Engineer: The target is a DUF86 domain-containing protein from Candidatus Magasanikbacteria.

Target sequence: MKKVRMVSVLLQDILVSCELIYDYINGLDYKDFLGSIKAQDCVNRRIEIIGEIVKSLPTMLRTEHPEIPWKSISGMRDILIHEYYHVDLALSWNVCQVEIPKLERLIKKIQKKIDSDNK

Starting minibinder sequence: SPLLEEARRLLSLFEQAGEDYSAKSKNAILLHVTYQKIGDKQKAAEAFQMGETAMRRAQAEARAIDQ

Analyst: All the structures and binding effects we discuss are computed predictions, not experimental findings.

Engineer: Is the effect of the binder change Met55Ile on affinity positive, negative, or null?

Analyst: Strongly positive, as predicted, so this variant becomes the template, the design that further changes build on. Both side chains sit on helix 3 against the target's Gln97 and Val98. Elsewhere, binder Ile29 gains contact with target Tyr30, and binder Ala62 with target Pro101. The stiffer, branched isoleucine may settle the binder differently.

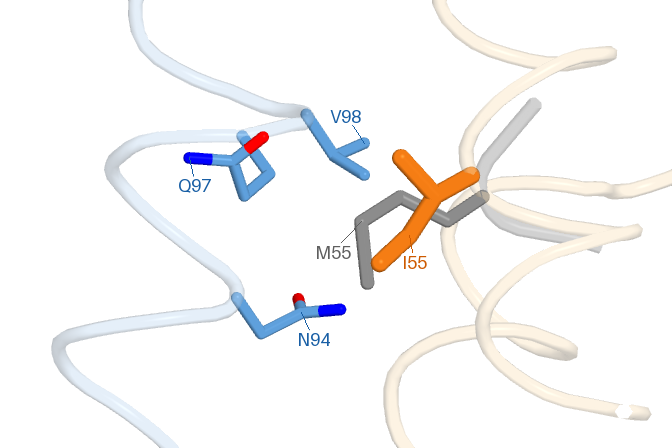
Met55Ile, with the old side chain in gray, the new one in orange, and target Asn94, Gln97 and Val98 in blue. The close-ups each come from a single predicted structure, whose polar contacts are dashed; some don't hold up in repeat predictions, and the text doesn't count them.

Engineer: Should the Ser22Ala variant bind worse than the template?

Analyst: No, predicted binding is about the same, and the template stays. This helix 2 serine only grazes target Asn94, Val98 and Glu99, and alanine still brushes the latter two, so the hydroxyl seems to contribute little.

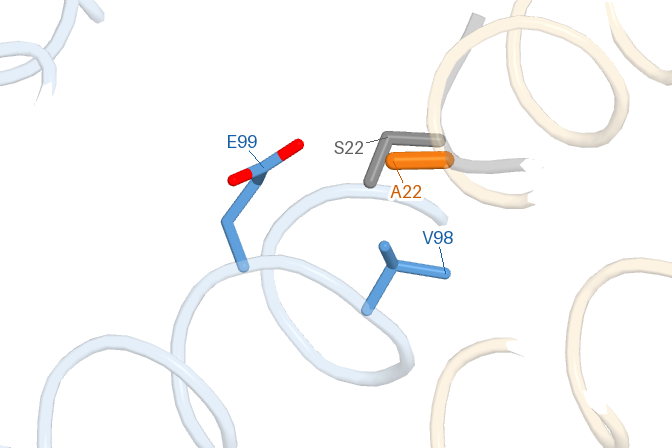
Ser22Ala beside target Val98 and Glu99.

Engineer: Is Leu30Val expected to enhance or reduce affinity?

Analyst: It is expected to do neither, so Leu30 remains. Valine on helix 2 keeps leucine's contact with target Leu91 and adds Val87, while binder Ile65 loses target Lys102. Either aliphatic side chain appears to suit this hydrophobic patch.

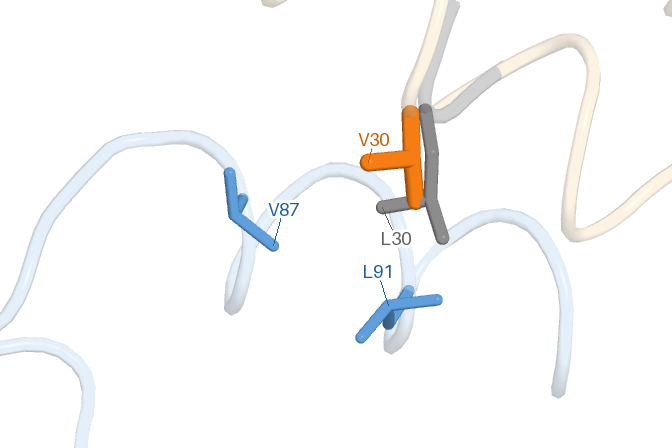
Leu30Val with target Val87 and Leu91.

Engineer: Predict the consequence of Gly51Tyr for target engagement.

Analyst: Probably stronger engagement, and Tyr51 joins Ile55 in the template. Glycine makes no lasting contact from helix 3, whereas tyrosine lies against target Trp93 and Asn94 and hydrogen-bonds to that asparagine. It plausibly fills unused space, offering a ring for packing and a hydroxyl for a polar partner.

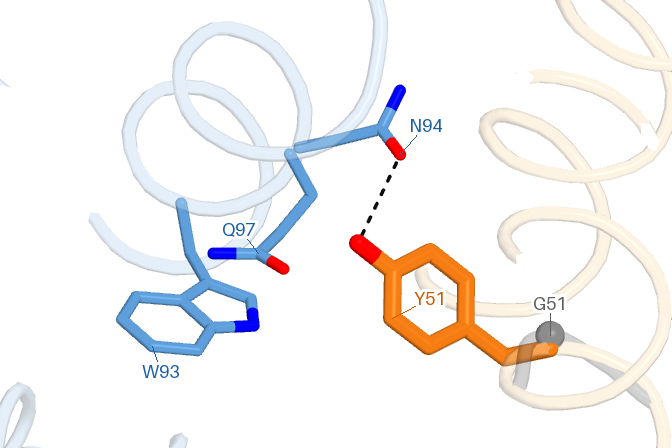
Gly51Tyr near target Trp93, Asn94 and Gln97.

Engineer: Does Val33Trp undermine what the template already does well?

Analyst: Yes, severely in the predictions, and it is dropped. Val33 on helix 2 rests against target Tyr84. The tryptophan variant cannot be placed reliably on the target, so its contacts are unknown, though the large ring may simply not fit.

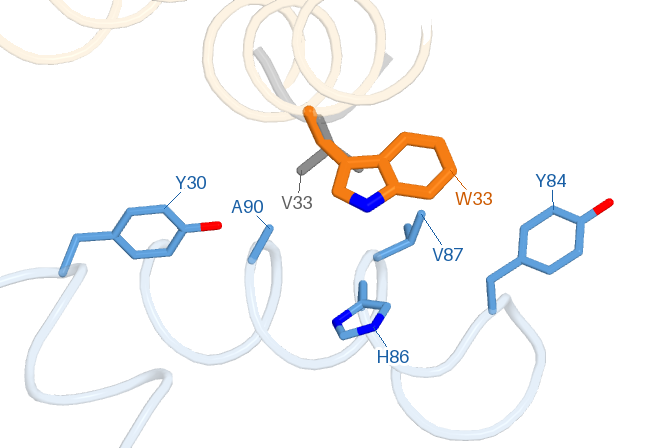
Val33Trp with target Tyr30, Tyr84, His86, Val87 and Ala90.

Engineer: Is the effect of Val33Ala positive, negative, or null?

Analyst: Strongly negative for predicted affinity, so valine stays. Alanine gives up target Tyr84 and only skims Tyr30, His86, Val87 and Ala90. Binder Tyr51 loses its hydrogen bond to target Asn94, and binder Ala62 leaves target Pro101, although binder Ile29 and His32 pick up target Asn94 and Tyr30, respectively. With both larger and smaller residues faring badly, this site seems to need a close fit.

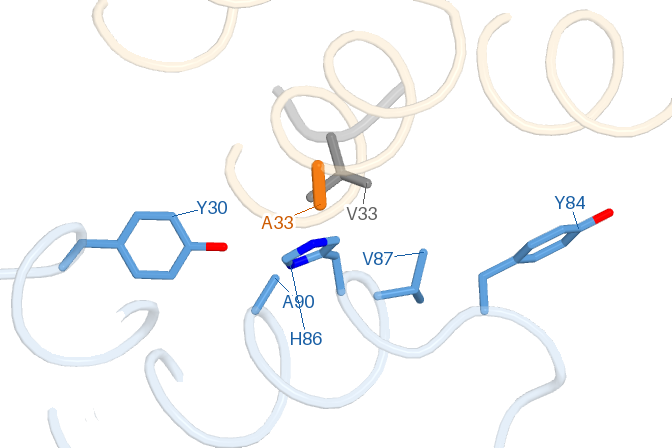
Val33Ala among target Tyr30, Tyr84, His86, Val87 and Ala90.

Engineer: Should we expect the Gln59Lys variant to bind worse than the template?

Analyst: No, it is modelled to bind about equally, and Gln59 is retained. On helix 3, glutamine hydrogen-bonds to the backbone of target Gln97. Lysine, also a long donor, bonds to and leans on that same residue. A new contact between binder Lys37 and target Tyr85 brings no evident advantage.

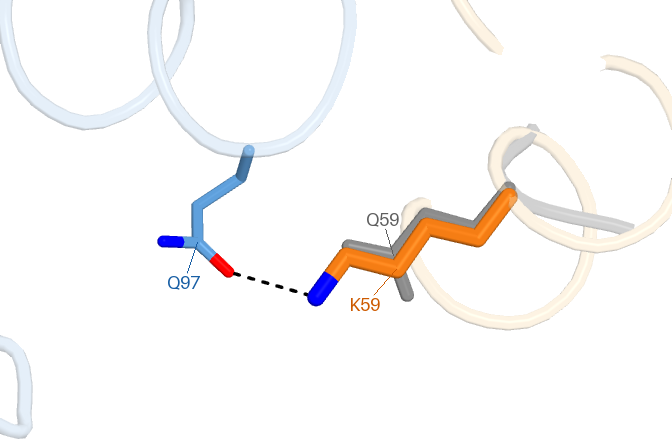
Gln59Lys next to target Gln97.

Engineer: Are Leu4Glu, Phe48Trp and Ile55Met together expected to enhance or reduce affinity?

Analyst: They are expected to enhance it, and all three enter the template. Position 4 on helix 1 has no stable target contact either way. On helix 3, Trp48 meets target Tyr30 as phenylalanine does, and Met55 keeps target Gln97 and Val98. Binder Lys37 gains target Tyr85. These contacts don't explain the gain, and no single change can take credit, particularly as one reverses an earlier improvement.

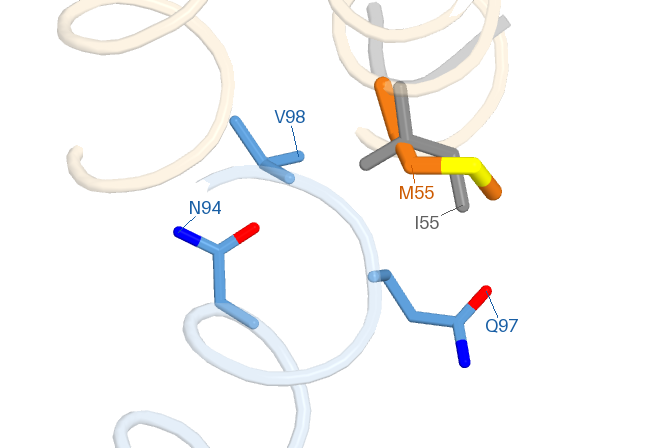
Ile55Met with target Asn94, Gln97 and Val98.

Engineer: What do you predict Arg63Lys does to target engagement?

Analyst: Probably no change, so the template stands. Near the end of helix 3, arginine hardly reaches target Arg105. Lysine hydrogen-bonds to it through the backbone, which needs no particular side chain, while binder Lys37 loses target Tyr85.

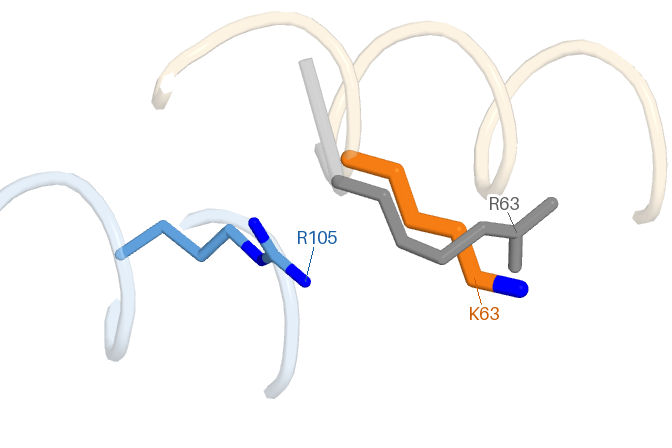
Arg63Lys beside target Arg105.

Engineer: Does Lys37Arg undermine the template's hold on the target?

Analyst: No, it is predicted to keep pace, and Lys37 stays. Packing from this helix 2 position shifts from target Tyr85 to Tyr84, and binder Val33 gains target His86. Either long, cationic side chain can apparently lie along a tyrosine.

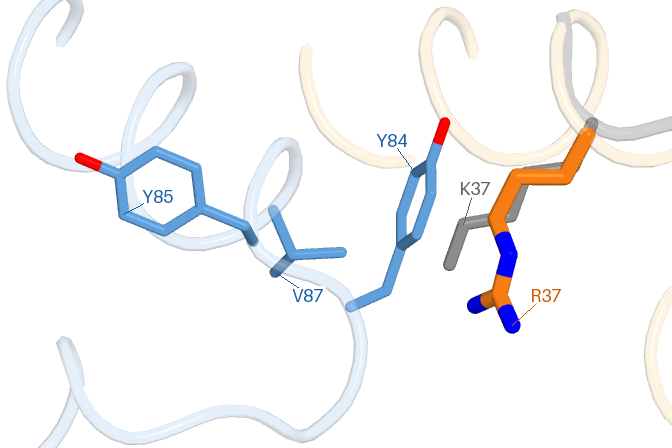
Lys37Arg near target Tyr84, Tyr85 and Val87.

Engineer: Is Ala58Tyr positive, negative, or null for affinity?

Analyst: Negative by a wide computed margin, so alanine remains. Ala58 on helix 3 nestles against target Val98. Tyrosine keeps that contact and adds a hydrogen bond to the valine's backbone, but binder Tyr51 loses its packing with target Trp93 and its bond to Asn94, and binder Lys37 leaves target Tyr85. The bulk probably disturbs the fit elsewhere.

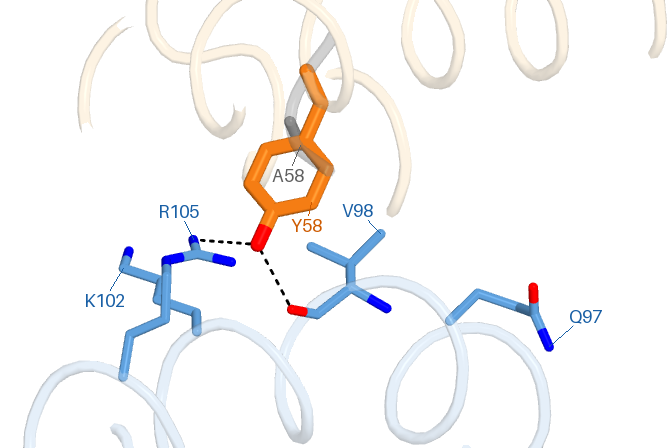
Ala58Tyr with target Gln97, Val98, Lys102 and Arg105.

Engineer: Should a variant with Gln36Glu, Lys37Gln and Met55Lys bind worse than the template?

Analyst: Yes, it is predicted to be worse and is set aside. Position 36 on helix 2 has no steady partner before or after. Gln37 gives up target Tyr85 and merely brushes Tyr84. Lys55 still meets target Gln97 and Val98, but binder Gln59 loses a hydrogen bond to target Gln97, and binder Ala62 loses target Pro101. A charge beside the hydrophobic valine may be costly, though the changes can't be separated.

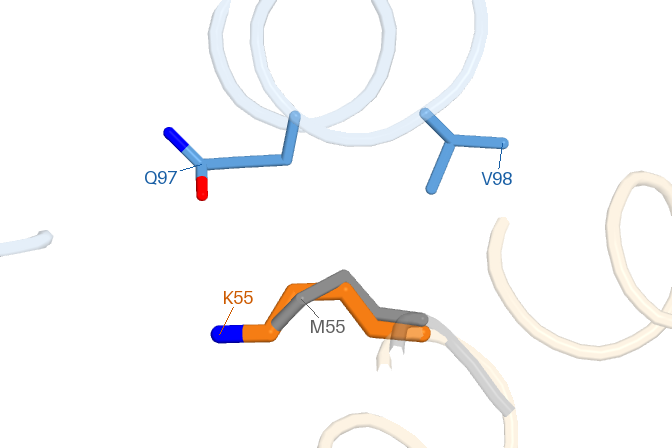
Met55Lys beside target Gln97 and Val98.

Engineer: Is the combination of Gln59Asn, Ala62Glu and Arg63Tyr expected to enhance or reduce affinity?

Analyst: It is expected to reduce it greatly, and the template holds. Along helix 3, the shorter Asn59 keeps the bond to target Gln97's backbone but not to its side chain. Glu62 trades target Pro101 for Arg105 while keeping Lys102, and Tyr63 meets that arginine more fully. Binder Lys37, Met55 and Ala58 lose target Tyr85, Gln97 and Val98, respectively. Added bulk may lift the helix, but no change is isolated.

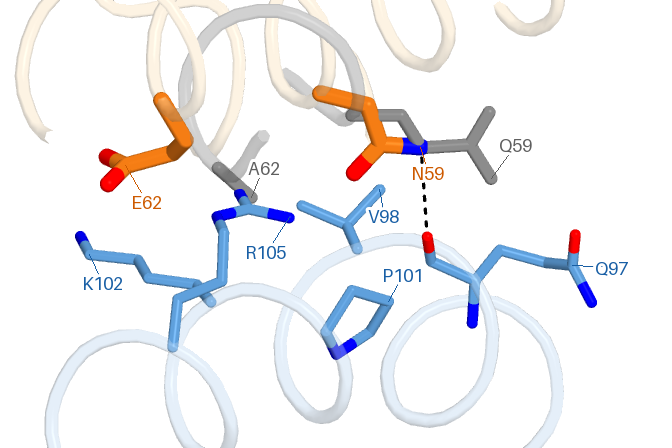
Ala62Glu and Gln59Asn with target Gln97, Val98, Pro101, Lys102 and Arg105.

Engineer: Predict the consequence of Trp48Phe for engagement.

Analyst: Probably none, and Trp48 stays. Both rings rest on target Tyr30, and binder Ile65 gains target Lys102. This suggests that tryptophan alone does not account for the gain in the variant that introduces it.

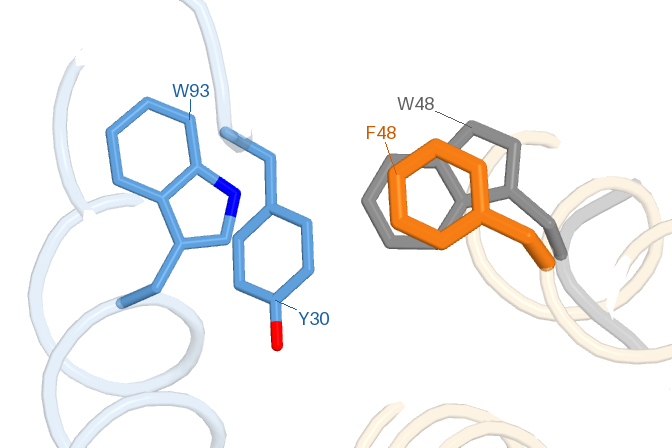
Trp48Phe near target Tyr30 and Trp93.

Engineer: Does Lys37His undermine what the template does well?

Analyst: Yes, predicted binding is weaker, so lysine is kept. Histidine loses target Tyr85 and scarcely reaches Tyr84, although binder Ile29 gains target Asn94. It may lack the length or charge of lysine and arginine. The lost contact alone is a poor explanation, since it also disappears harmlessly with Arg63Lys.

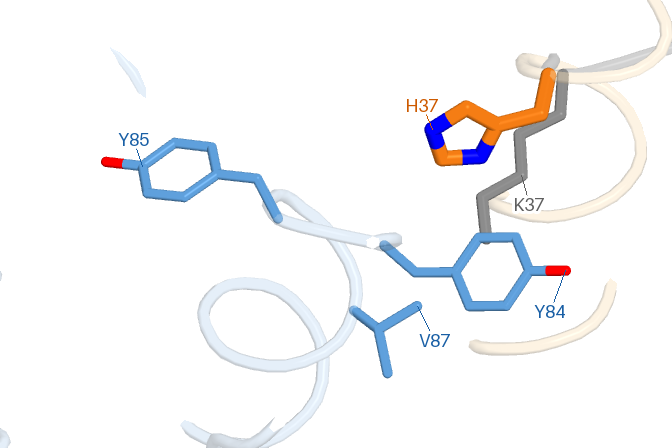
Lys37His with target Tyr84, Tyr85 and Val87.

Engineer: Is the effect of Ile29Val positive, negative, or null?

Analyst: Null in the predictions, leaving the template unchanged. On helix 2, the shorter valine keeps target Ala90 but loses Tyr30. Binder Ile65 gains target Lys102, while binder Lys37 loses target Tyr85. A smaller branched hydrophobe appears sufficient.

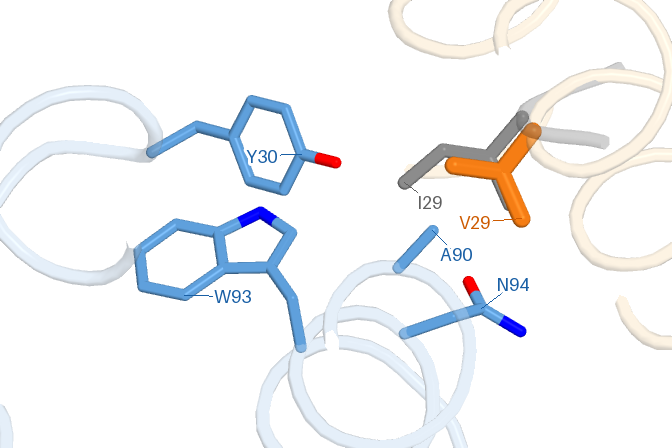
Ile29Val among target Tyr30, Ala90, Trp93 and Asn94.

Engineer: Should a variant with Ser25Asp, Leu30Glu and Ile65Phe bind worse than the template?

Analyst: Yes, it is predicted to be far worse and is discarded. In the template, Ser25 on helix 2 hydrogen-bonds to target Asn94, Leu30 covers target Leu91, and Ile65 on helix 3 lies against target Arg105 and Leu106. No trustworthy arrangement emerges for the variant. Acids at close contacts could be to blame, as could the bulkier ring.

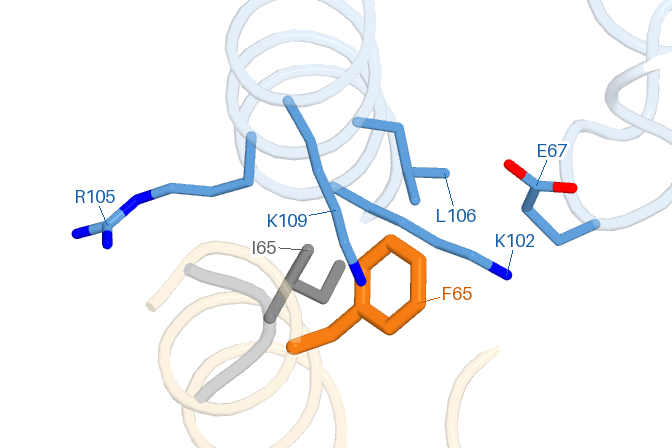
Ile65Phe, laid onto the template's pose, with target Glu67, Lys102, Arg105, Leu106 and Lys109.

Engineer: Which design is best overall?

Analyst: The template carrying Leu4Glu, Phe48Trp and Gly51Tyr, with the original Met55 restored. It is predicted to bind far better than the start, with a confidently modelled interface.

Its sequence: SPLEEEARRLLSLFEQAGEDYSAKSKNAILLHVTYQKIGDKQKAAEAWQMYETAMRRAQAEARAIDQ

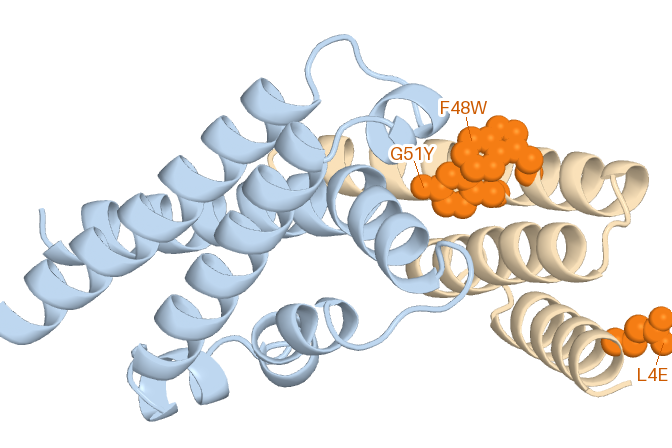
The final complex, with the target pale blue, the binder pale orange, and side chains that differ from the start as orange spheres.

Engineer: What does this target want from a binder?

Analyst: The predictions favor close packing from helices 2 and 3. The clearest retained gain is binder Tyr51, against target Trp93 and hydrogen-bonded to Asn94. They also favor an aromatic at binder position 48 for target Tyr30, isoleucine or methionine at 55 for target Gln97 and Val98, and aliphatic residues at 29 and 30 for target Ala90 and Leu91. Valine suits position 33, and lysine or arginine suits 37.

Binder Ser25 and Gln59 supply hydrogen bonds to target Asn94 and Gln97. At the far end, binder Ile65 covers target Arg105 and Leu106, and binder Asp66 forms a salt bridge with that arginine.

The predictions argue against making position 33 much larger or smaller, against histidine at 37, and against bulk at 58. Less certainly, because those changes come in groups, they discourage charges at 25, 30, 55 and 62. They do not reward a new local contact when the rest of the interface loosens to make room for it.